Minibinder design against a Caudoviricetes helix-turn-helix protein

The target was a helix-turn-helix DNA binding domain protein from unclassified Caudoviricetes.

Target sequence: MANLNGENYVRMTPKLTHEQLEAIKSLREWKYTNLFYHMKHHGDWSQELKSLNSLSQDDILYVLVTGEYELEVDDYEAYLMGRVAHYKHVWNSFNDGGAKECMVAMDRALKRYRKFKTEEES

Starting binder sequence: SEKPSEFAIEMIKEILEDMKEAKENGKADKKPLEKTEDRVKTLIKLVKGKDIDPDEIVKVLNLIMSLYFDLFN

Predicted complex (target, then binder):
Amino acid sequence: MANLNGENYVRMTPKLTHEQLEAIKSLREWKYTNLFYHMKHHGDWSQELKSLNSLSQDDILYVLVTGEYELEVDDYEAYLMGRVAHYKHVWNSFNDGGAKECMVAMDRALKRYRKFKTEEES
Amino acid sequence: SEKPSEFAIEMIKEILEDMKEAKENGKADKKPLEKTEDRVKTLIKLVKGKDIDPDEIVKVLNLIMSLYFDLFN
Repeated sequence: MANLNGENYVRMTPKLTHEQLEAIKSLREWKYTNLFYHMKHHGDWSQELKSLNSLSQDDILYVLVTGEYELEVDDYEAYLMGRVAHYKHVWNSFNDGGAKECMVAMDRALKRYRKFKTEEES
Repeated sequence: SEKPSEFAIEMIKEILEDMKEAKENGKADKKPLEKTEDRVKTLIKLVKGKDIDPDEIVKVLNLIMSLYFDLFN
């Protein structure tokens, strides 16, 4: 893992927030001409893609090409994800409509929390 | 691991087809395009091999992106 030669250094797996991951997934559907234009102007990502501005151009390309990344979630985000999974399991295992409603509510809370964190970082 | 490299290969093939079309239509009269085509075909063979190096794929995509802007900017 020596990085003494700038031409041949070993790359670390990019760490992504959920929003950055979703943004990169959407880029996979773009025509390459549109992708190249926006990569040339990296730093000016807007709207749903604004979170890409905190990643390097090379990290975005690496994730696009390899699909390799580490998802970063904070403790509360992980907790909400766990509650969604729990209620989904109960709903599927016992056909429990109340659990379905709880799953939907927790998923909505998770999405709102993710948006709130992203908007605070702008 | 290997599946996202298929994305890169398909994108490179699309770029090669557009370059071929541009040469046939007289829109791109640049000799460097032929050399780039040979390098990209070699890369496709390397990606299909056993020793896939995603950093080499990223390097090639950066080269193609830079070349695209030099040729069509």

All structures and all shifts in binding were computed, and none was measured.

1. The p.Pro4Ser/p.Ile15Arg/p.Val58Tyr candidate showed reduced predicted binding relative to the starting design. In the binder's first helix, Pro4 had rested on target Val65 and Thr66, and Ile15 on target Phe36. In its third helix, Val58 had met target Leu61 and Tyr62. The candidate could not be placed reliably on the target. Added polarity, charge or bulk at these largely nonpolar contacts could each have been responsible, and the changes were dropped.

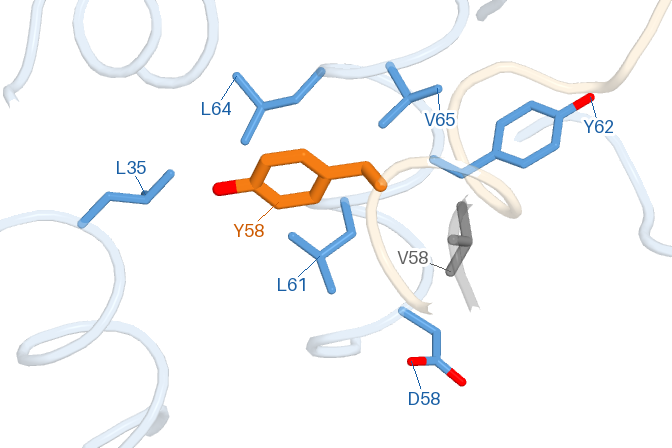
The p.Val58Tyr change overlaid on the earlier design's pose, with the old side chain gray, the new one orange, and target residues including Leu61, Tyr62 and Val65 blue. These views use one predicted model apiece and draw its polar contacts as dashes; the text counts only contacts that most of the models share.

2. Next to the best design so far, p.Pro54Gln/p.Asp55Glu/p.Met65Ile was predicted to bind worse. Along the binder's third helix, Pro54 had touched target Tyr62 and Thr66, Asp55 had formed a salt bridge with target Arg11, and Met65 had lain against target Phe36 and Met39. No dependable complex emerged, and the effects of the three changes could not be separated.

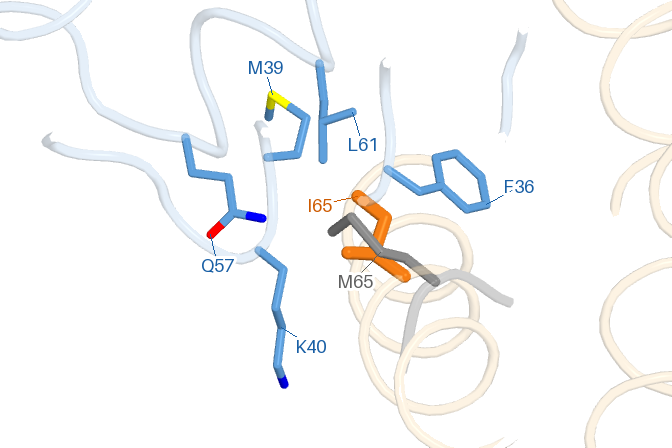
The p.Met65Ile change beside target Phe36, Met39 and Lys40.

3. Against the best design so far, p.Val58Ala lost on predicted affinity. Binder Val58 had fitted against target Leu61 and Tyr62, while the candidate's position on the target was uncertain. Alanine generally suits a helix, so the likelier cost was the loss of valine's methyl groups from this hydrophobic patch.

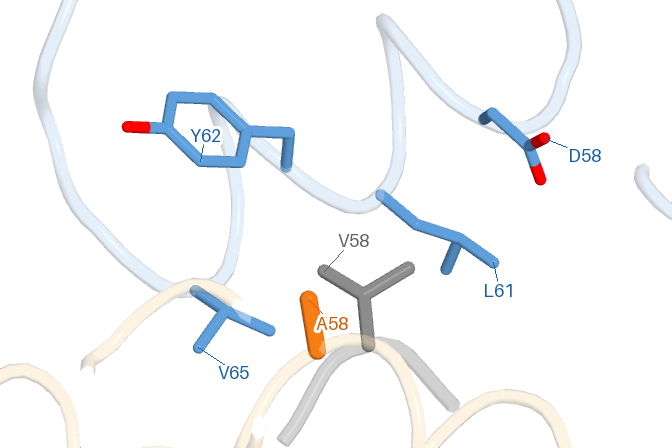
The p.Val58Ala change with target Leu61, Tyr62 and Val65.

4. The modelled complex with p.Pro4Trp/p.Ile64Asn/p.Met65Tyr was less tight than that of the best design so far. Binder Ile64 and Met65 had both leaned on target Phe36, and binder Pro4 on target Val65 and Thr66. The new contacts could not be established. A polar amide beside the target's ring, or crowding by either new aromatic side chain, might have spoiled the fit.

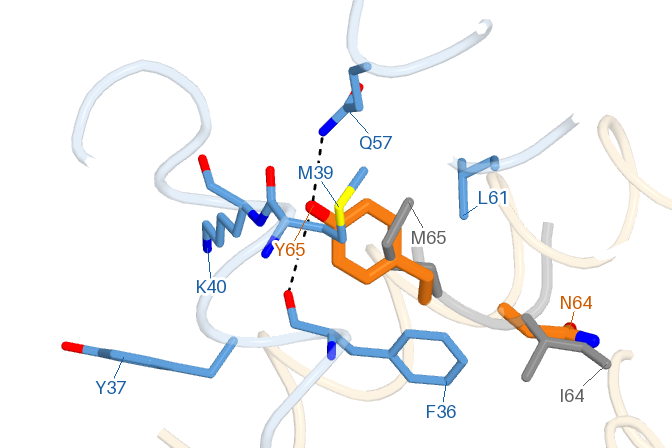
The p.Ile64Asn/p.Met65Tyr changes near target Phe36, Tyr37 and Met39.

5. Candidate p.Glu14Phe behaved in the prediction as a weaker binder than the best design so far. Binder Glu14, in the first helix, had lain against target Tyr32. Although phenylalanine can stack on tyrosine, no convincing bound arrangement appeared, suggesting that a flexible polar side chain suited this site better than a rigid ring.

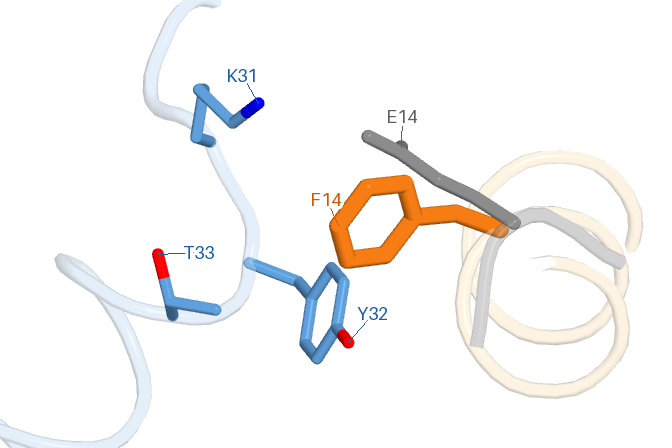
The p.Glu14Phe change overlaid on the earlier design's pose, with target Lys31, Tyr32 and Thr33.

6. Under p.Lys59Val, predicted affinity stayed about level with the best design so far. Neither lysine nor valine at this position in the binder's third helix kept a lasting contact with the target, which probably explained why removing the charge mattered little. The change was not kept.

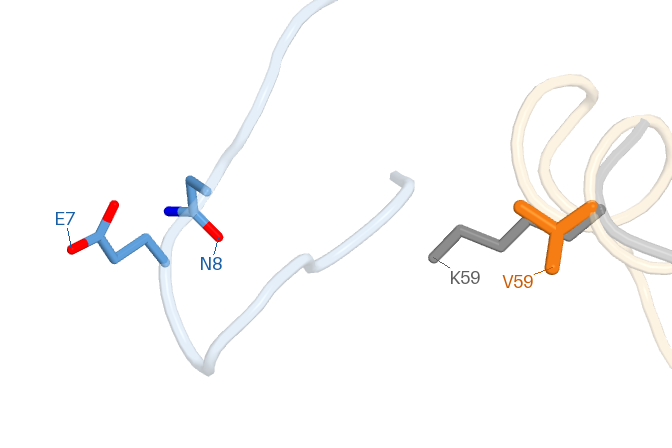
The p.Lys59Val change with target Glu7 and Asn8.

7. The p.Ile15Val/p.Met65Phe/p.Phe69Met candidate showed weaker computed binding than the best design so far. Binder Ile15 and Met65 had shared target Phe36, and binder Phe69, late in the third helix, had rested on target Lys40. All three replacements stayed hydrophobic, so shape may have mattered, but without a trustworthy complex no single change could be blamed.

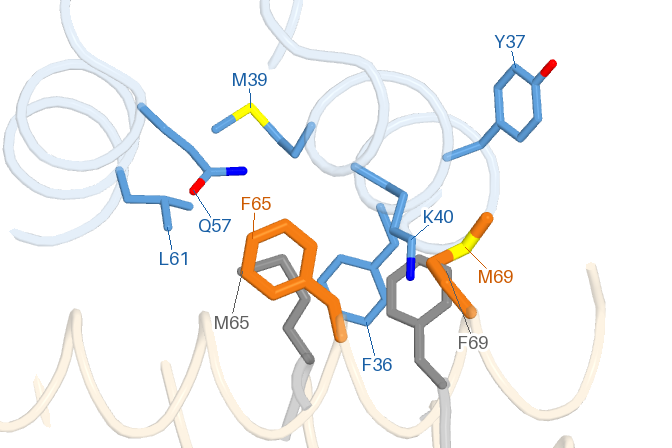
The p.Met65Phe/p.Phe69Met changes beside target Phe36, Met39 and Lys40.

8. Compared with the best design so far, p.Pro4Glu was expected to bind worse. Binder Pro4 had sat against target Val65 and Thr66, and the candidate found no well-defined placement. A carboxylate was plausibly a poor partner for this mostly nonpolar spot, where it would have had to shed water.

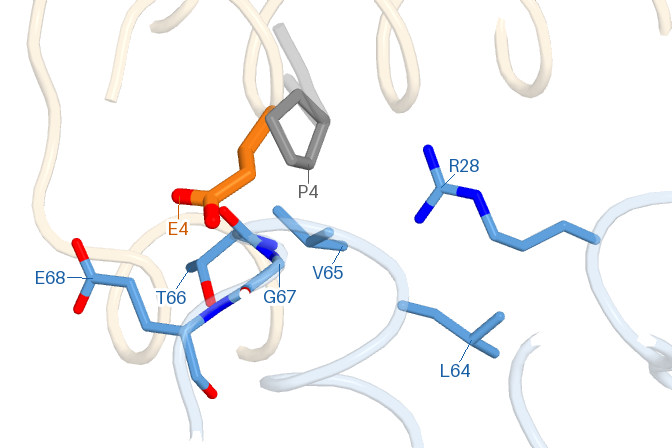
The p.Pro4Glu change overlaid on the earlier design's pose, near target Val65, Thr66 and Glu68.

9. Against the best design so far, p.Val58Thr lost on computed affinity. The contacts of binder Val58 with target Leu61 and Tyr62 gave way to an unresolved binding mode. Threonine has nearly valine's shape but trades a methyl for a hydroxyl. Together with candidate 3, this implied that the site needed both sufficient volume and a nonpolar surface.

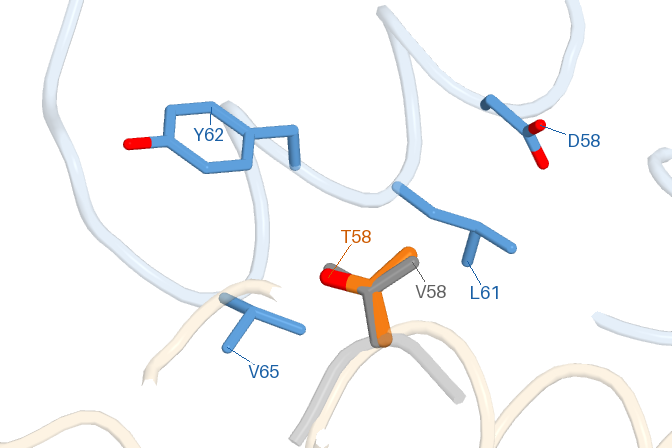
The p.Val58Thr change among target Asp58, Leu61, Tyr62 and Val65.

10. The complex with p.Pro4Ala/p.Leu61Val was predicted to be looser than that of the best design so far. Binder Pro4 had met target Val65 and Thr66, whereas binder Leu61, in the third helix, had only grazed target Val65. The modelled placement was too uncertain for contacts to explain the loss.

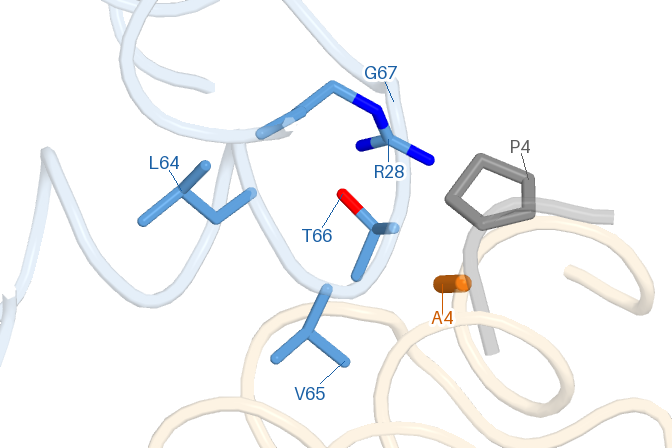
The p.Pro4Ala change overlaid on the earlier design's pose, with target Leu64, Val65 and Thr66.

11. Candidate p.Glu14Ile/p.Met65Phe was modelled as a poorer binder than the best design so far. It replaced the binder's flexible side chains against target Tyr32 and against target Phe36 and Met39 with stiffer ones, and yielded no reliable complex. Either change could have hurt, in keeping with candidates 5 and 7. The starting design remained the reference.

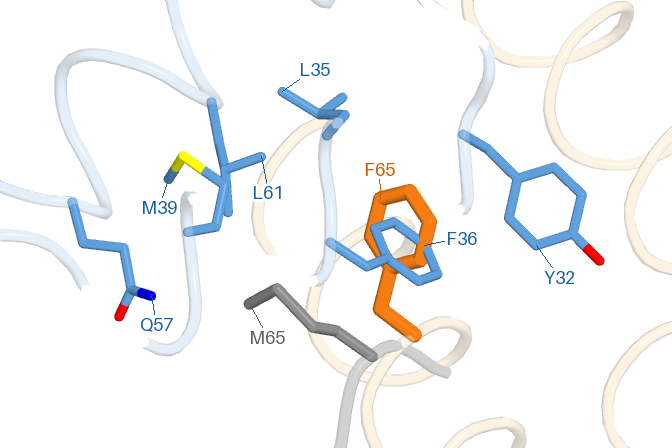
The p.Met65Phe change overlaid on the earlier design's pose, near target Phe36, Met39 and Leu61.

12. Under p.Pro4Ala/p.Phe7Tyr/p.Ile15Val, predicted affinity rose above the best design so far. Binder Ala4 retained target Val65 and Thr66, and binder Val15 retained target Phe36. In the binder's first helix, Phe7 had touched target Leu64, and Tyr7 now also reached target Tyr32 and Val65. Binder Asn62 gained a hydrogen bond to target Gln57. Tyrosine's longer reach offered a plausible explanation, although no candidate isolated it. All three changes were carried forward.

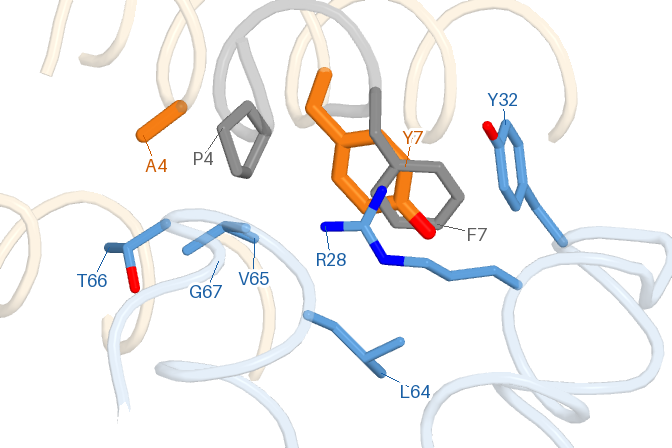
The p.Pro4Ala/p.Phe7Tyr changes with target Tyr32, Leu64, Val65 and Thr66.

13. The p.Pro54Lys candidate showed improved predicted binding over the best design so far. Binder Lys54 gave up proline's contact with target Tyr62, kept target Thr66 and formed a salt bridge with target Glu68. Pairing a long, positive side chain with that acidic loop residue probably drove the gain. Target Tyr32 also changed partners: it met binder Val15 and hydrogen-bonded to binder Asp18, while losing binder Tyr7 and its backbone hydrogen bond to binder Glu14. The change was kept.

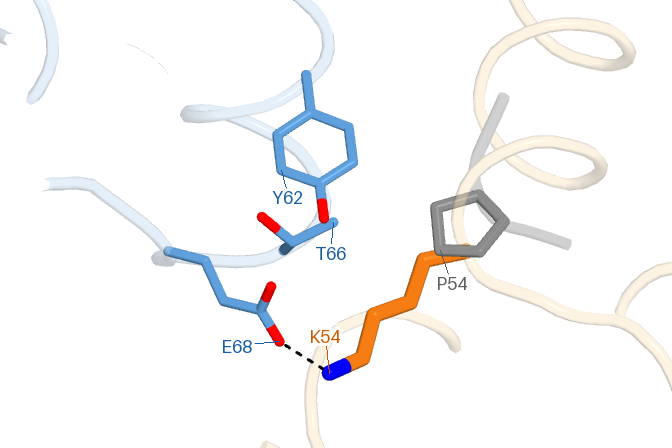
The p.Pro54Lys change beside target Tyr62, Thr66 and Glu68.

14. Next to the best design so far, p.Met11Ala/p.Leu61Val was predicted to bind better. Binder Ala11, in the first helix, preserved methionine's contacts with target Tyr32 and Phe36. Binder Val61 settled against target Phe36 and Val65, where leucine had merely brushed the latter. Binder Tyr7 and Glu10 picked up target Tyr32, although binder Val15 lost that contact and binder Asp18 lost its hydrogen bond there. The smaller side chains may have let the helices seat more snugly. Both changes were kept. Since p.Leu61Val had also appeared in the weaker candidate 10, its value may have depended on the surrounding sequence.

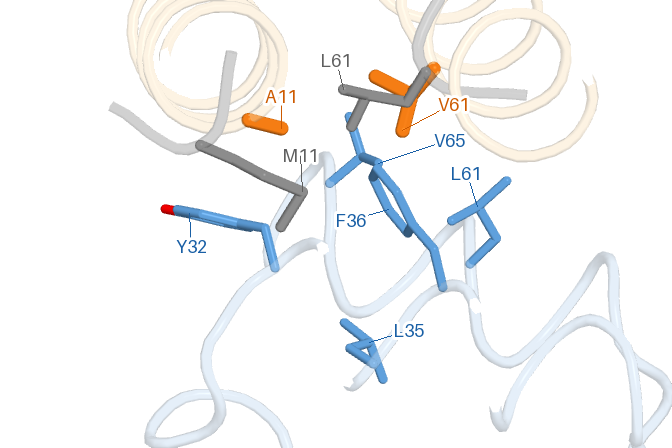
The p.Met11Ala/p.Leu61Val changes with target Tyr32, Phe36 and Val65.

15. Against the best design so far, p.Phe69Gln lost heavily on predicted affinity. Binder Phe69 had by now spread across target Tyr37, Lys40 and His41. Glutamine kept target Lys40 and hydrogen-bonded to the backbone of target Phe36, but left the tyrosine and histidine rings. The salt bridge from binder Asp18 to target Lys31 also disappeared, as did the contact of binder Met65 with target Lys40. In this sequence, the new hydrogen bond apparently did not make up for these losses, and the change was discarded.

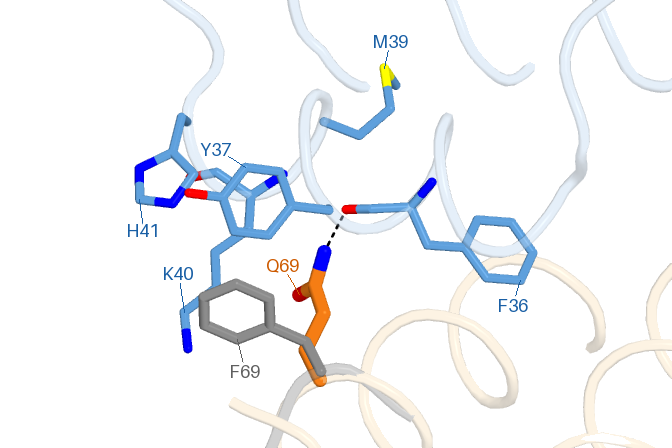
The p.Phe69Gln change among target Phe36, Tyr37, Lys40 and His41.

16. The modelled complex with p.Asp18Glu/p.Phe69Gln was about as tight as that of the best design so far. Binder Gln69 made the same contacts as in candidate 15. Binder Glu18, in the first helix, kept aspartate's hydrogen bond to target Thr33 and also lay against that residue, but lacked the salt bridge to target Lys31. Comparison with candidate 15 suggested that p.Asp18Glu offset the cost of glutamine, though the contacts did not clearly explain so large a recovery. Neither change was kept.

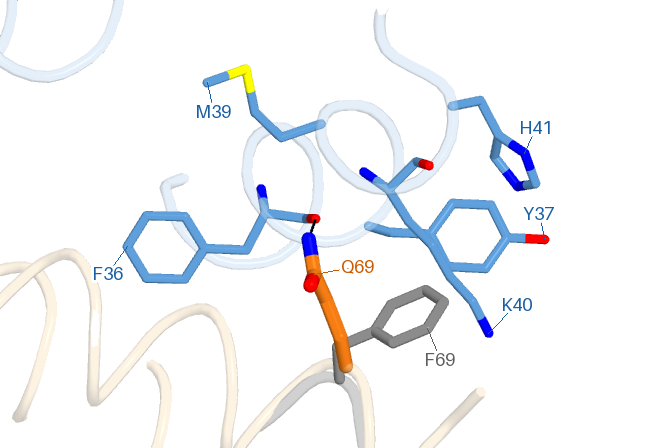
The p.Phe69Gln change with target Phe36, Tyr37, Lys40 and His41.

The best design overall was candidate 14, which carried p.Pro4Ala/p.Phe7Tyr/p.Met11Ala/p.Ile15Val/p.Pro54Lys/p.Leu61Val. Its interface was modelled with confidence, and it was predicted to bind far better than the starting design.

Final binder sequence: SEKASEYAIEAIKEVLEDMKEAKENGKADKKPLEKTEDRVKTLIKLVKGKDIDKDEIVKVVNLIMSLYFDLFN

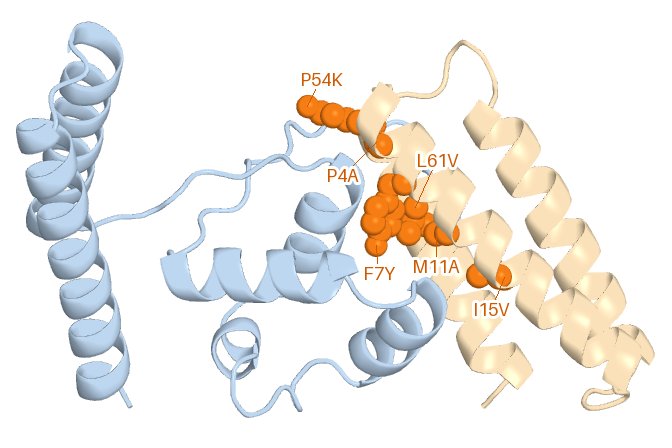
The whole final complex, with the target pale blue, the binder pale orange and the side chains that differ from the start as orange spheres.

The predictions favored a binder whose first and third helices covered target Tyr32, Phe36 and the hydrophobic patch from target Leu61 to Val65. Compact nonpolar side chains did much of this work: binder Ala4, Ala11, Val15, Val58 and Val61. Binder Tyr7 spanned target Tyr32, Leu64 and Val65, while the flexible binder Met65 lay across target Phe36, Met39 and Lys40. Most of these preferences came from combined changes, with binder Val58 the most directly supported.

Around that core, the predictions favored polar partners: binder Lys54 for target Glu68, binder Glu14 for target Lys31 and Tyr32, and an acidic side chain at binder position 18 for target Thr33. They also favored an aromatic ring at binder position 69, against target Tyr37, Lys40 and His41, where glutamine was tolerated only alongside binder Glu18. In the binder, they disfavored glutamate at position 4, phenylalanine at position 14, and a smaller or more polar side chain at position 58. Every candidate that replaced binder Met65 was also predicted to bind worse, though each carried other changes.